A lone tryptophan sits among leucine and isoleucine side chains at this site on the target, an inorganic diphosphatase from Enterococcaceae. Beside that hydrophobic patch runs the target's N-terminal segment, with backbone available for strand pairing.

Target sequence: MKGLITIEKLKLKVTIDRPIGYIDDYNNCYPLNYGYISGIIGGDGEAQDAYIISKNAMMPLNTFEGELIAIITRNDDIETKWVVSDVGASYSVNEIADKVNFLEKYFDSSIELIQ

Starting minibinder, 69 residues: MKRYRYKIKLTKNYELEVPIEAEDGEEFEIVEASFDLIDNDGKGTAIIRNADGEEKEVEAEVLSIRQVQ

Structure prediction before any mutation:
Amino acid sequence: MKGLITIEKLKLKVTIDRPIGYIDDYNNCYPLNYGYISGIIGGDGEAQDAYIISKNAMMPLNTFEGELIAIITRNDDIETKWVVSDVGASYSVNEIADKVNFLEKYFDSSIELIQ
Amino acid sequence: MKRYRYKIKLTKNYELEVPIEAEDGEEFEIVEASFDLIDNDGKGTAIIRNADGEEKEVEAEVLSIRQVQ
Repeated sequence: MKGLITIEKLKLKVTIDRPIGYIDDYNNCYPLNYGYISGIIGGDGEAQDAYIISKNAMMPLNTFEGELIAIITRNDDIETKWVVSDVGASYSVNEIADKVNFLEKYFDSSIELIQ
Repeated sequence: MKRYRYKIKLTKNYELEVPIEAEDGEEFEIVEASFDLIDNDGKGTAIIRNADGEEKEVEAEVLSIRQVQ
């Protein structure tokens, strides 16, 4: 049965365009780094957006290298948000939810951990 | 050399479409993959593994992410 392949690691580079401290047009202050992954097209036709969750990324950054740990879906939106952390890192759904609540509280969203 | 497109499960609801090159007539039934796409705008390398535990390093590219129905 071809196509049933699981992923062990997906290592990625995130380009950060909303670093810690960024204030958006809705006056949200970003407590984490947020950006996009060049070359991977998300559901809205733009580059795939990602949150960075890492104890090594608690300062404003320009880029972050790590691995995909979760996908966040919003029930009223076609796009997803990816969650990227240190290689080998593990976070629970609740831990991720707490970190992204500053923005995801405005949406009906759910979190799926990578396998 | 042929280019095969694989669908690789990320979560219950999402998968990646990934082209991987393989030699014609070579049978390597991938069950697990790891990707390093850090330097290459959605392109890079993958370590692919079959059920017997054999591994190969190949060039890989992510074409799309798709919602599984």

At the start, binder L10 rests against the tryptophan, W82, and target I7, L68 and I71. Binder residues 31 to 37, mostly in strand 3, pair with the target backbone between T6 and K11. All structures and binding outcomes here are computed, not measured. Each step is compared with the baseline, the best design up to that point.

## Step 1: L16→R and I38→V

With L16→R and I38→V, predicted binding is far looser than the baseline's. Binder L16, in strand 2, only grazes target I7, while loop residue I38 lies against target K11, L12, K13 and E65. The variant cannot be placed reliably, so the cost of adding a charge cannot be separated from that of trimming the loop side chain. Neither substitution is kept.

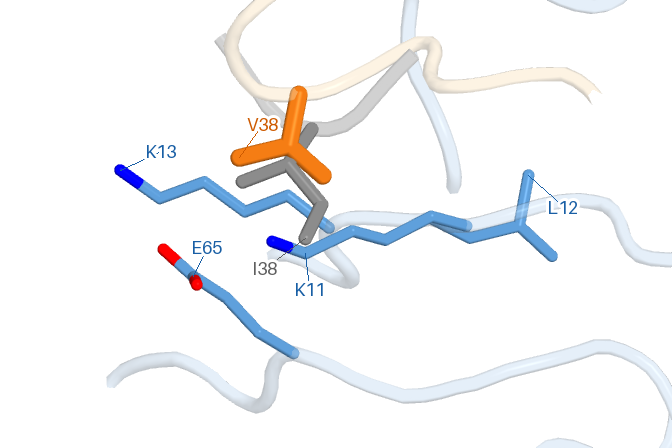
I38→V beside target K11, L12, K13 and E65, with the old side chain gray, the new one orange and target residues blue. Dashes in these pictures mark polar contacts in a single prediction; the text goes by what most predictions agree on, which may be fewer bonds.

## Step 2: I38→L and G42→V

The computed effect of I38→L with G42→V is strongly detrimental. Leucine moves the branch point of the side chain facing target K11 to K13, and valine replaces a strand 4 glycine with no lasting target contact. Losing glycine's flexibility might strain the fold, but there is no dependable complex to check this against. The baseline stands.

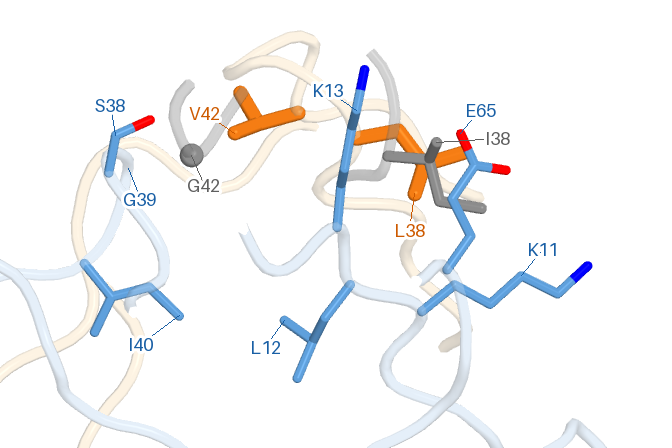
I38→L and G42→V, with target K11 to K13, S38 to I40 and E65.

## Step 3: K12→L and I38→N

The K12→L, I38→N variant is modelled as a much worse binder than the baseline. Binder K12 is a loop residue with no consistent partner at this stage. Asparagine puts a polar amide where I38 meets target L12 and its neighbours, but the new binding geometry is too uncertain to explain the loss. Both are dropped.

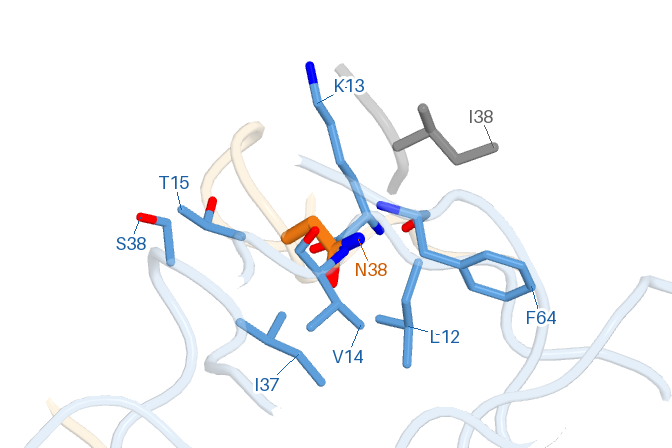
I38→N, overlaid on the earlier pose, near target L12, K13, V14 and F64.

## Step 4: T11→N and F35→Q

Taken together, T11→N and F35→Q are expected to make binding much less tight. In the baseline, binder T11 touches target I71 and E112, and binder F35 covers target L10 while pairing with the backbone of K9 and K11. No clear docking emerges for the variant. Lost nonpolar surface in strands 1 and 3 is a plausible cause, and the pair is discarded.

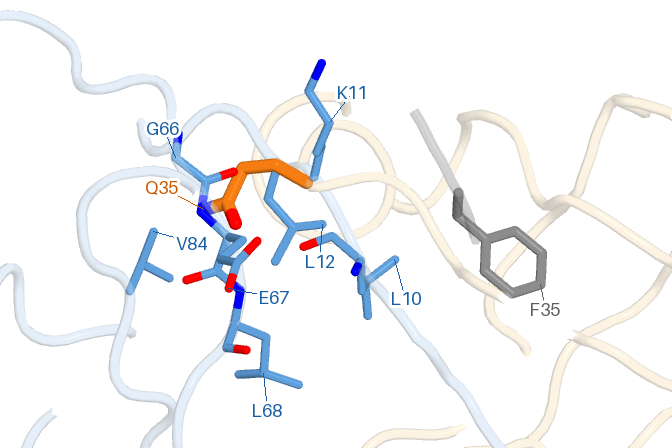
F35→Q, superimposed on the earlier pose, with target L10, K11, L12 and L68.

## Step 5: N13→T and D41→L

For N13→T with D41→L, the prediction is unfavorable for binding. Neither binder loop residue holds a steady contact with the target, and the variant's placement is uncertain, so contacts do not explain the result. The baseline is unchanged.

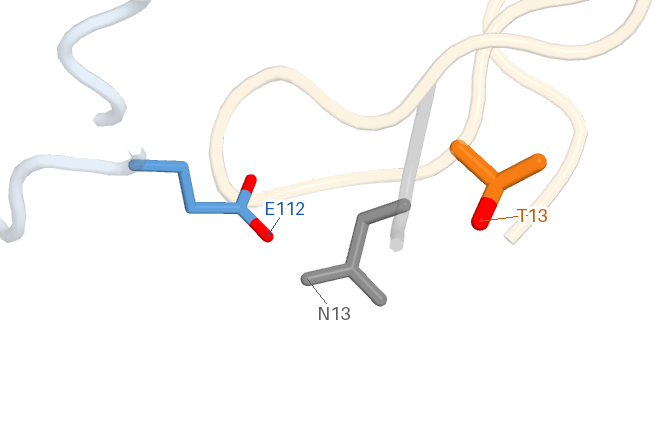
N13→T, laid over the earlier pose, near target E112.

## Step 6: Y6→F and E32→Y

Y6→F with E32→Y gives far looser predicted binding. Binder Y6, in strand 1, has no regular partner, while binder E32, in strand 3, lies against the like-charged target E8. Removing that repulsion looks helpful on paper, but the variant has no trustworthy bound structure. The bulky new ring or the lost hydroxyl at position 6 could be responsible, and neither substitution is retained.

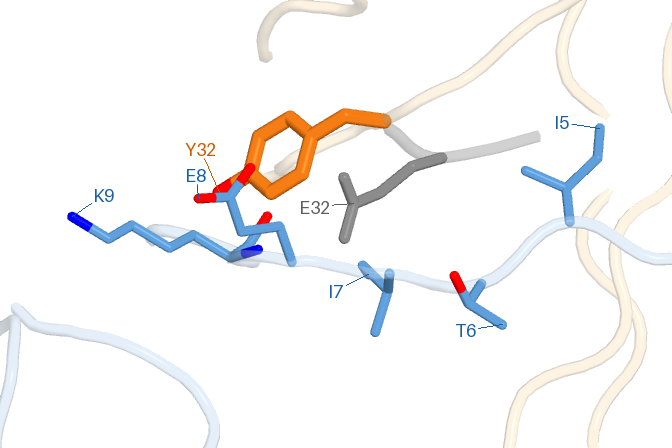
E32→Y, overlaid on the earlier pose, alongside target I5 to K9.

## Step 7: Y14→S and I38→W

The modelled effect of Y14→S with I38→W is highly detrimental. Serine removes the strand 2 ring that leans on target I71 and T80, while tryptophan adds considerable bulk to the loop beside target K11 to K13. A gap at one site or crowding at the other is possible, though the new contacts are unresolved. Both are set aside.

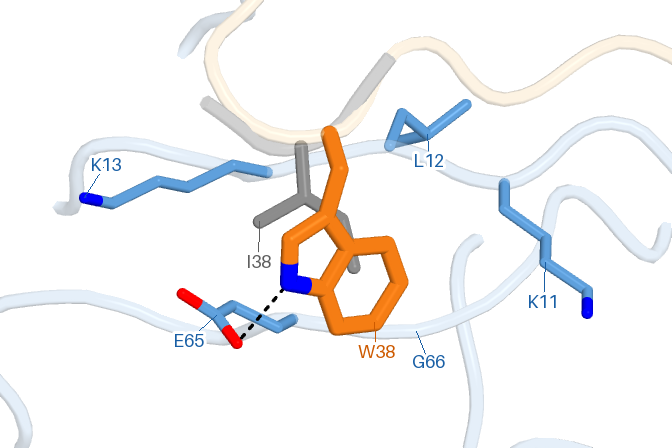
I38→W with target K11, L12, K13, E65 and G66.

## Step 8: V31→T and I38→T

The V31→T, I38→T variant is predicted to be a far better binder than the baseline. Binder T31 keeps valine's backbone hydrogen bond to target T6. Binder T38 still meets target K11, L12 and E65 but no longer reaches K13. Elsewhere, binder E32 loses its packing against target E8, and binder S34 lets go of target K9.

These losses do not explain the gain. Threonine keeps the β-branched shape while adding a hydroxyl, which may suit partly exposed positions near polar target residues. Neither substitution can be credited separately, and both enter the baseline.

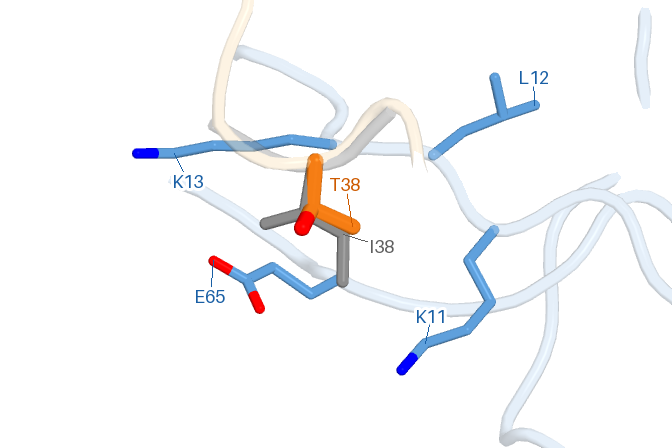
I38→T next to target K11, L12, K13 and E65.

## Step 9: I8→L and K9→Y

With I8→L and K9→Y in strand 1, the binder is expected to hold the target more tightly. Binder I8 touches target I5 and I7, whereas L8 touches only I5. Binder K9 merely brushes I5, but Y9 lies against target M1, G3 and L4 and forms backbone hydrogen bonds with G3 and I5.

The binder also shifts. Its L10 reaches target I114 and its Y14 gains packing and a hydrogen bond with target Q48, while its Y6 leaves target I5 and its T11 loses I71 and a hydrogen bond to E112. Securing the target's N-terminus may underlie the improvement. Both substitutions are carried forward.

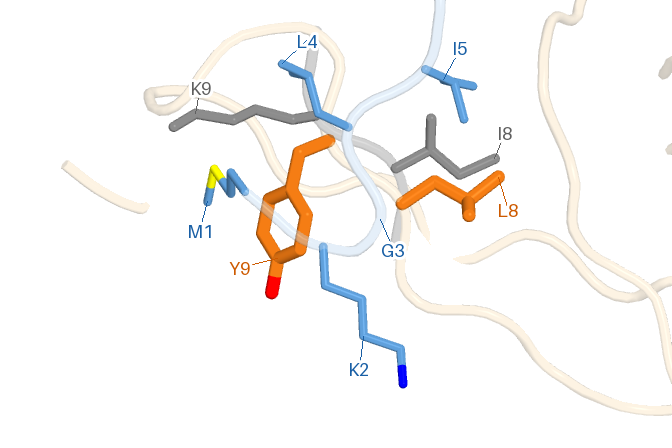
K9→Y and I8→L with target M1 to I5, the old binder superimposed on the new pose.

## Step 10: R3→K and I30→V

For R3→K with I30→V, the computed effect on binding is favorable. Binder position 3, in strand 1, makes no persistent contact with either side chain. In strand 3, V30 settles against target I5, which I30 only skims. The shorter side chain may fit more neatly, although it is not tested alone. Both join the baseline.

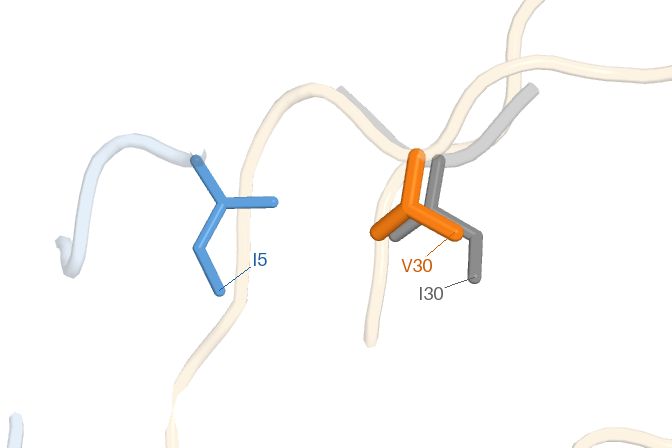
I30→V beside target I5.

## Step 11: L10→F and L16→V

L10→F with L16→V leaves modelled binding far looser. Binder F10 meets the same target residues as leucine: I7, L68, I71, W82 and I114. V16 loses a faint contact with I7, and binder K12, E32 and I65 lose their packing against target M1, E8 and W82, respectively. The ring may be too large for the patch, or the smaller valine may give it less support. Neither is kept.

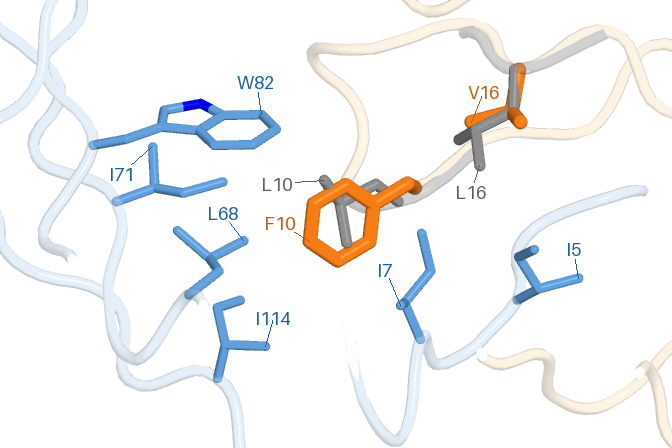
L10→F and L16→V among target I5, I7, L68, I71, W82 and I114.

## Step 12: L10→D and D36→P

The predicted effect of L10→D with D36→P is severely detrimental. Aspartate brings a charge to the position facing the hydrophobic patch. Proline removes binder D36's salt bridge to target K11 and lacks the backbone NH that strands normally use for pairing. Either could account for the absence of a credible bound arrangement, and the baseline stays.

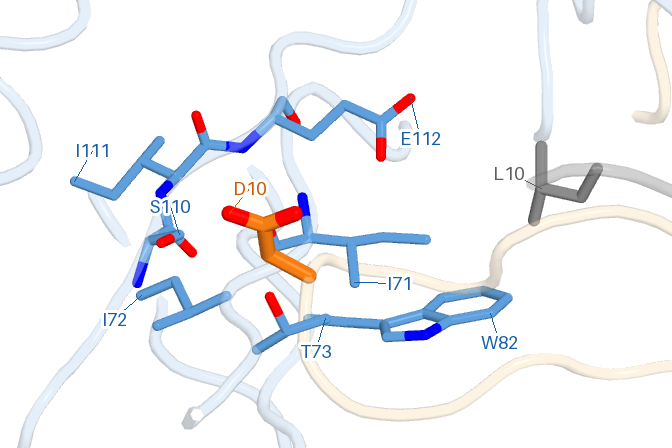
L10→D, laid over the earlier pose, near target I71, T73, W82 and E112.

## Step 13: Y9→K and N13→D

The Y9→K, N13→D variant is computed to be a much poorer binder. The restored lysine touches target L4 but lacks tyrosine's contacts with M1 and G3 and its backbone bonds to G3 and I5. Binder position 13 grazes target T73 either way. Binder L10, K12 and Y14 also part from target I114, M1 and Q48, respectively. The pattern suggests that the N-terminal pairing matters, and both substitutions are dropped.

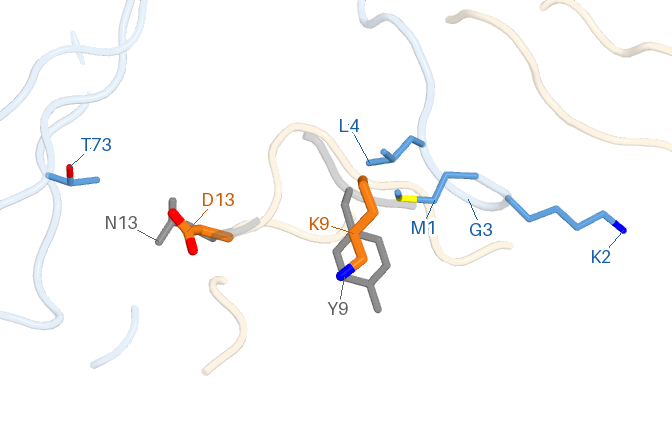
Y9→K and N13→D with target M1 to L4 and T73.

## Step 14: Y9→K and T38→R

Together, Y9→K and T38→R are expected to weaken binding greatly. Binder R38 keeps threonine's contacts, reaches target K13 and forms a salt bridge with E65, but it also sits near the like charge of K11. Binder K9 again loses the backbone pairing and only brushes target I5 and I7. Contacts with target M1, Q48 and W82 are lost elsewhere. Because Y9→K also appears in step 13, arginine's own effect remains unclear. Neither is adopted.

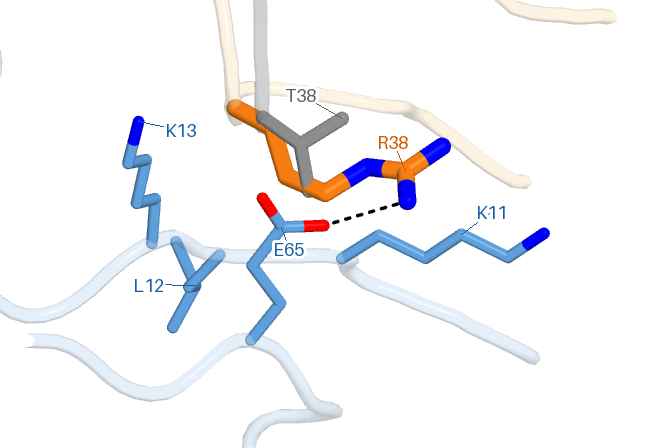
T38→R beside target K11, L12, K13 and E65.

## Step 15: L8→V and Y9→L

For L8→V with Y9→L, the prediction is strongly unfavorable. Binder V8 still meets target I5. Binder L9 keeps the backbone bonds and the L4 contact, exchanging target M1 and G3 for K2, which also gains a salt bridge from binder E15. However, binder L10 withdraws from target L68, I71 and I114, suggesting that strand pairing cannot compensate for a poorly filled hydrophobic patch. The baseline holds.

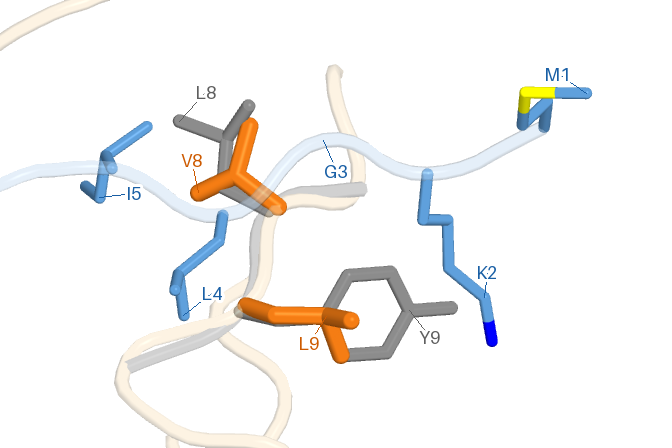
Y9→L and L8→V along target M1 to I5.

## Step 16: L8→F and F35→V

With L8→F and F35→V, computed binding is far looser. Binder F8 stays on target I5, and binder V35 keeps its backbone bonds while trading target I7 for L10. Binder T11 and N13 gain hydrogen bonds to target E112, and binder Y14 reaches target T80. Against this, binder Y9 separates from target G3 and binder L10 from target I114. The new contacts apparently do not offset the losses, and neither substitution is kept.

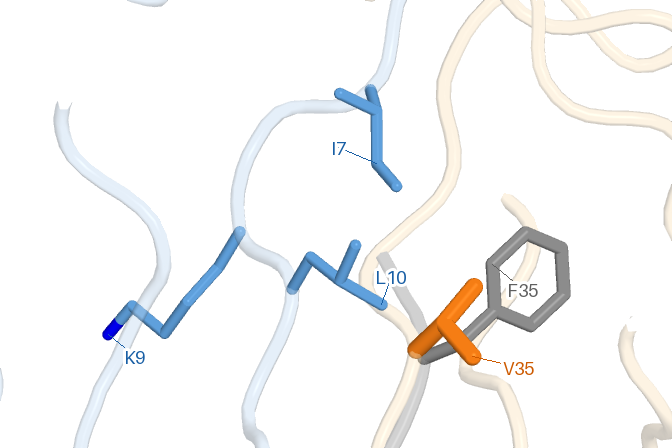
F35→V with target I7, K9 and L10.

## What this target wants

The best design overall comes from step 10. It carries R3→K, I8→L, K9→Y, I30→V, V31→T and I38→T, and is predicted to bind far better than the start.

Final sequence: MKKYRYKLYLTKNYELEVPIEAEDGEEFEVTEASFDLTDNDGKGTAIIRNADGEEKEVEAEVLSIRQVQ

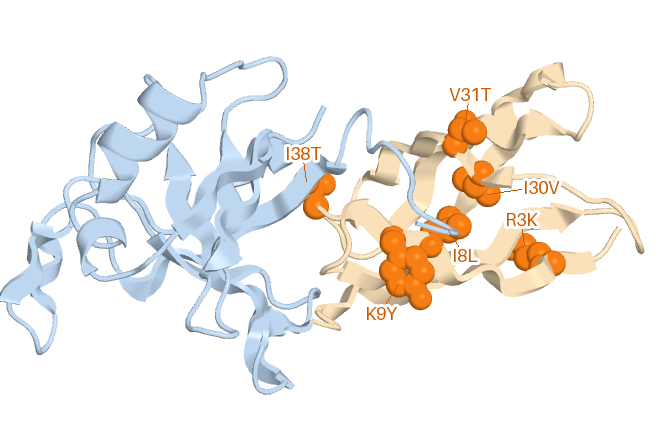
The whole final complex, with the target pale blue, the binder pale orange and side chains that differ from the start as orange spheres.

The predictions favor a binder that pairs with the target's N-terminal segment along its length. Binder Y9 bonds to the backbone of target G3 and I5, and binder T31, A33, F35 and L37 continue from target T6 to K11, supported by binder D36's salt bridge. Binder I65 and Q67, neither varied here, add backbone bonds to target I41.

At the patch around target W82, the favored design has leucine at binder position 10 and tyrosine at 14, which offers both packing and hydrogen bonds. It places aromatic rings at 9 and 35, modest aliphatic side chains at 8 and 30 against target I5, and small, polar, β-branched threonines at 31 and 38.

The predictions disfavor variants with a charge or ring at 10, lysine or leucine at 9, serine at 14, glutamine or valine at 35, or proline at 36. Since substitutions come in pairs, each positional preference is an inference. Across the later steps, an added salt bridge or hydrogen bond does not rescue predicted binding when the N-terminal pairing or the hydrophobic packing slips.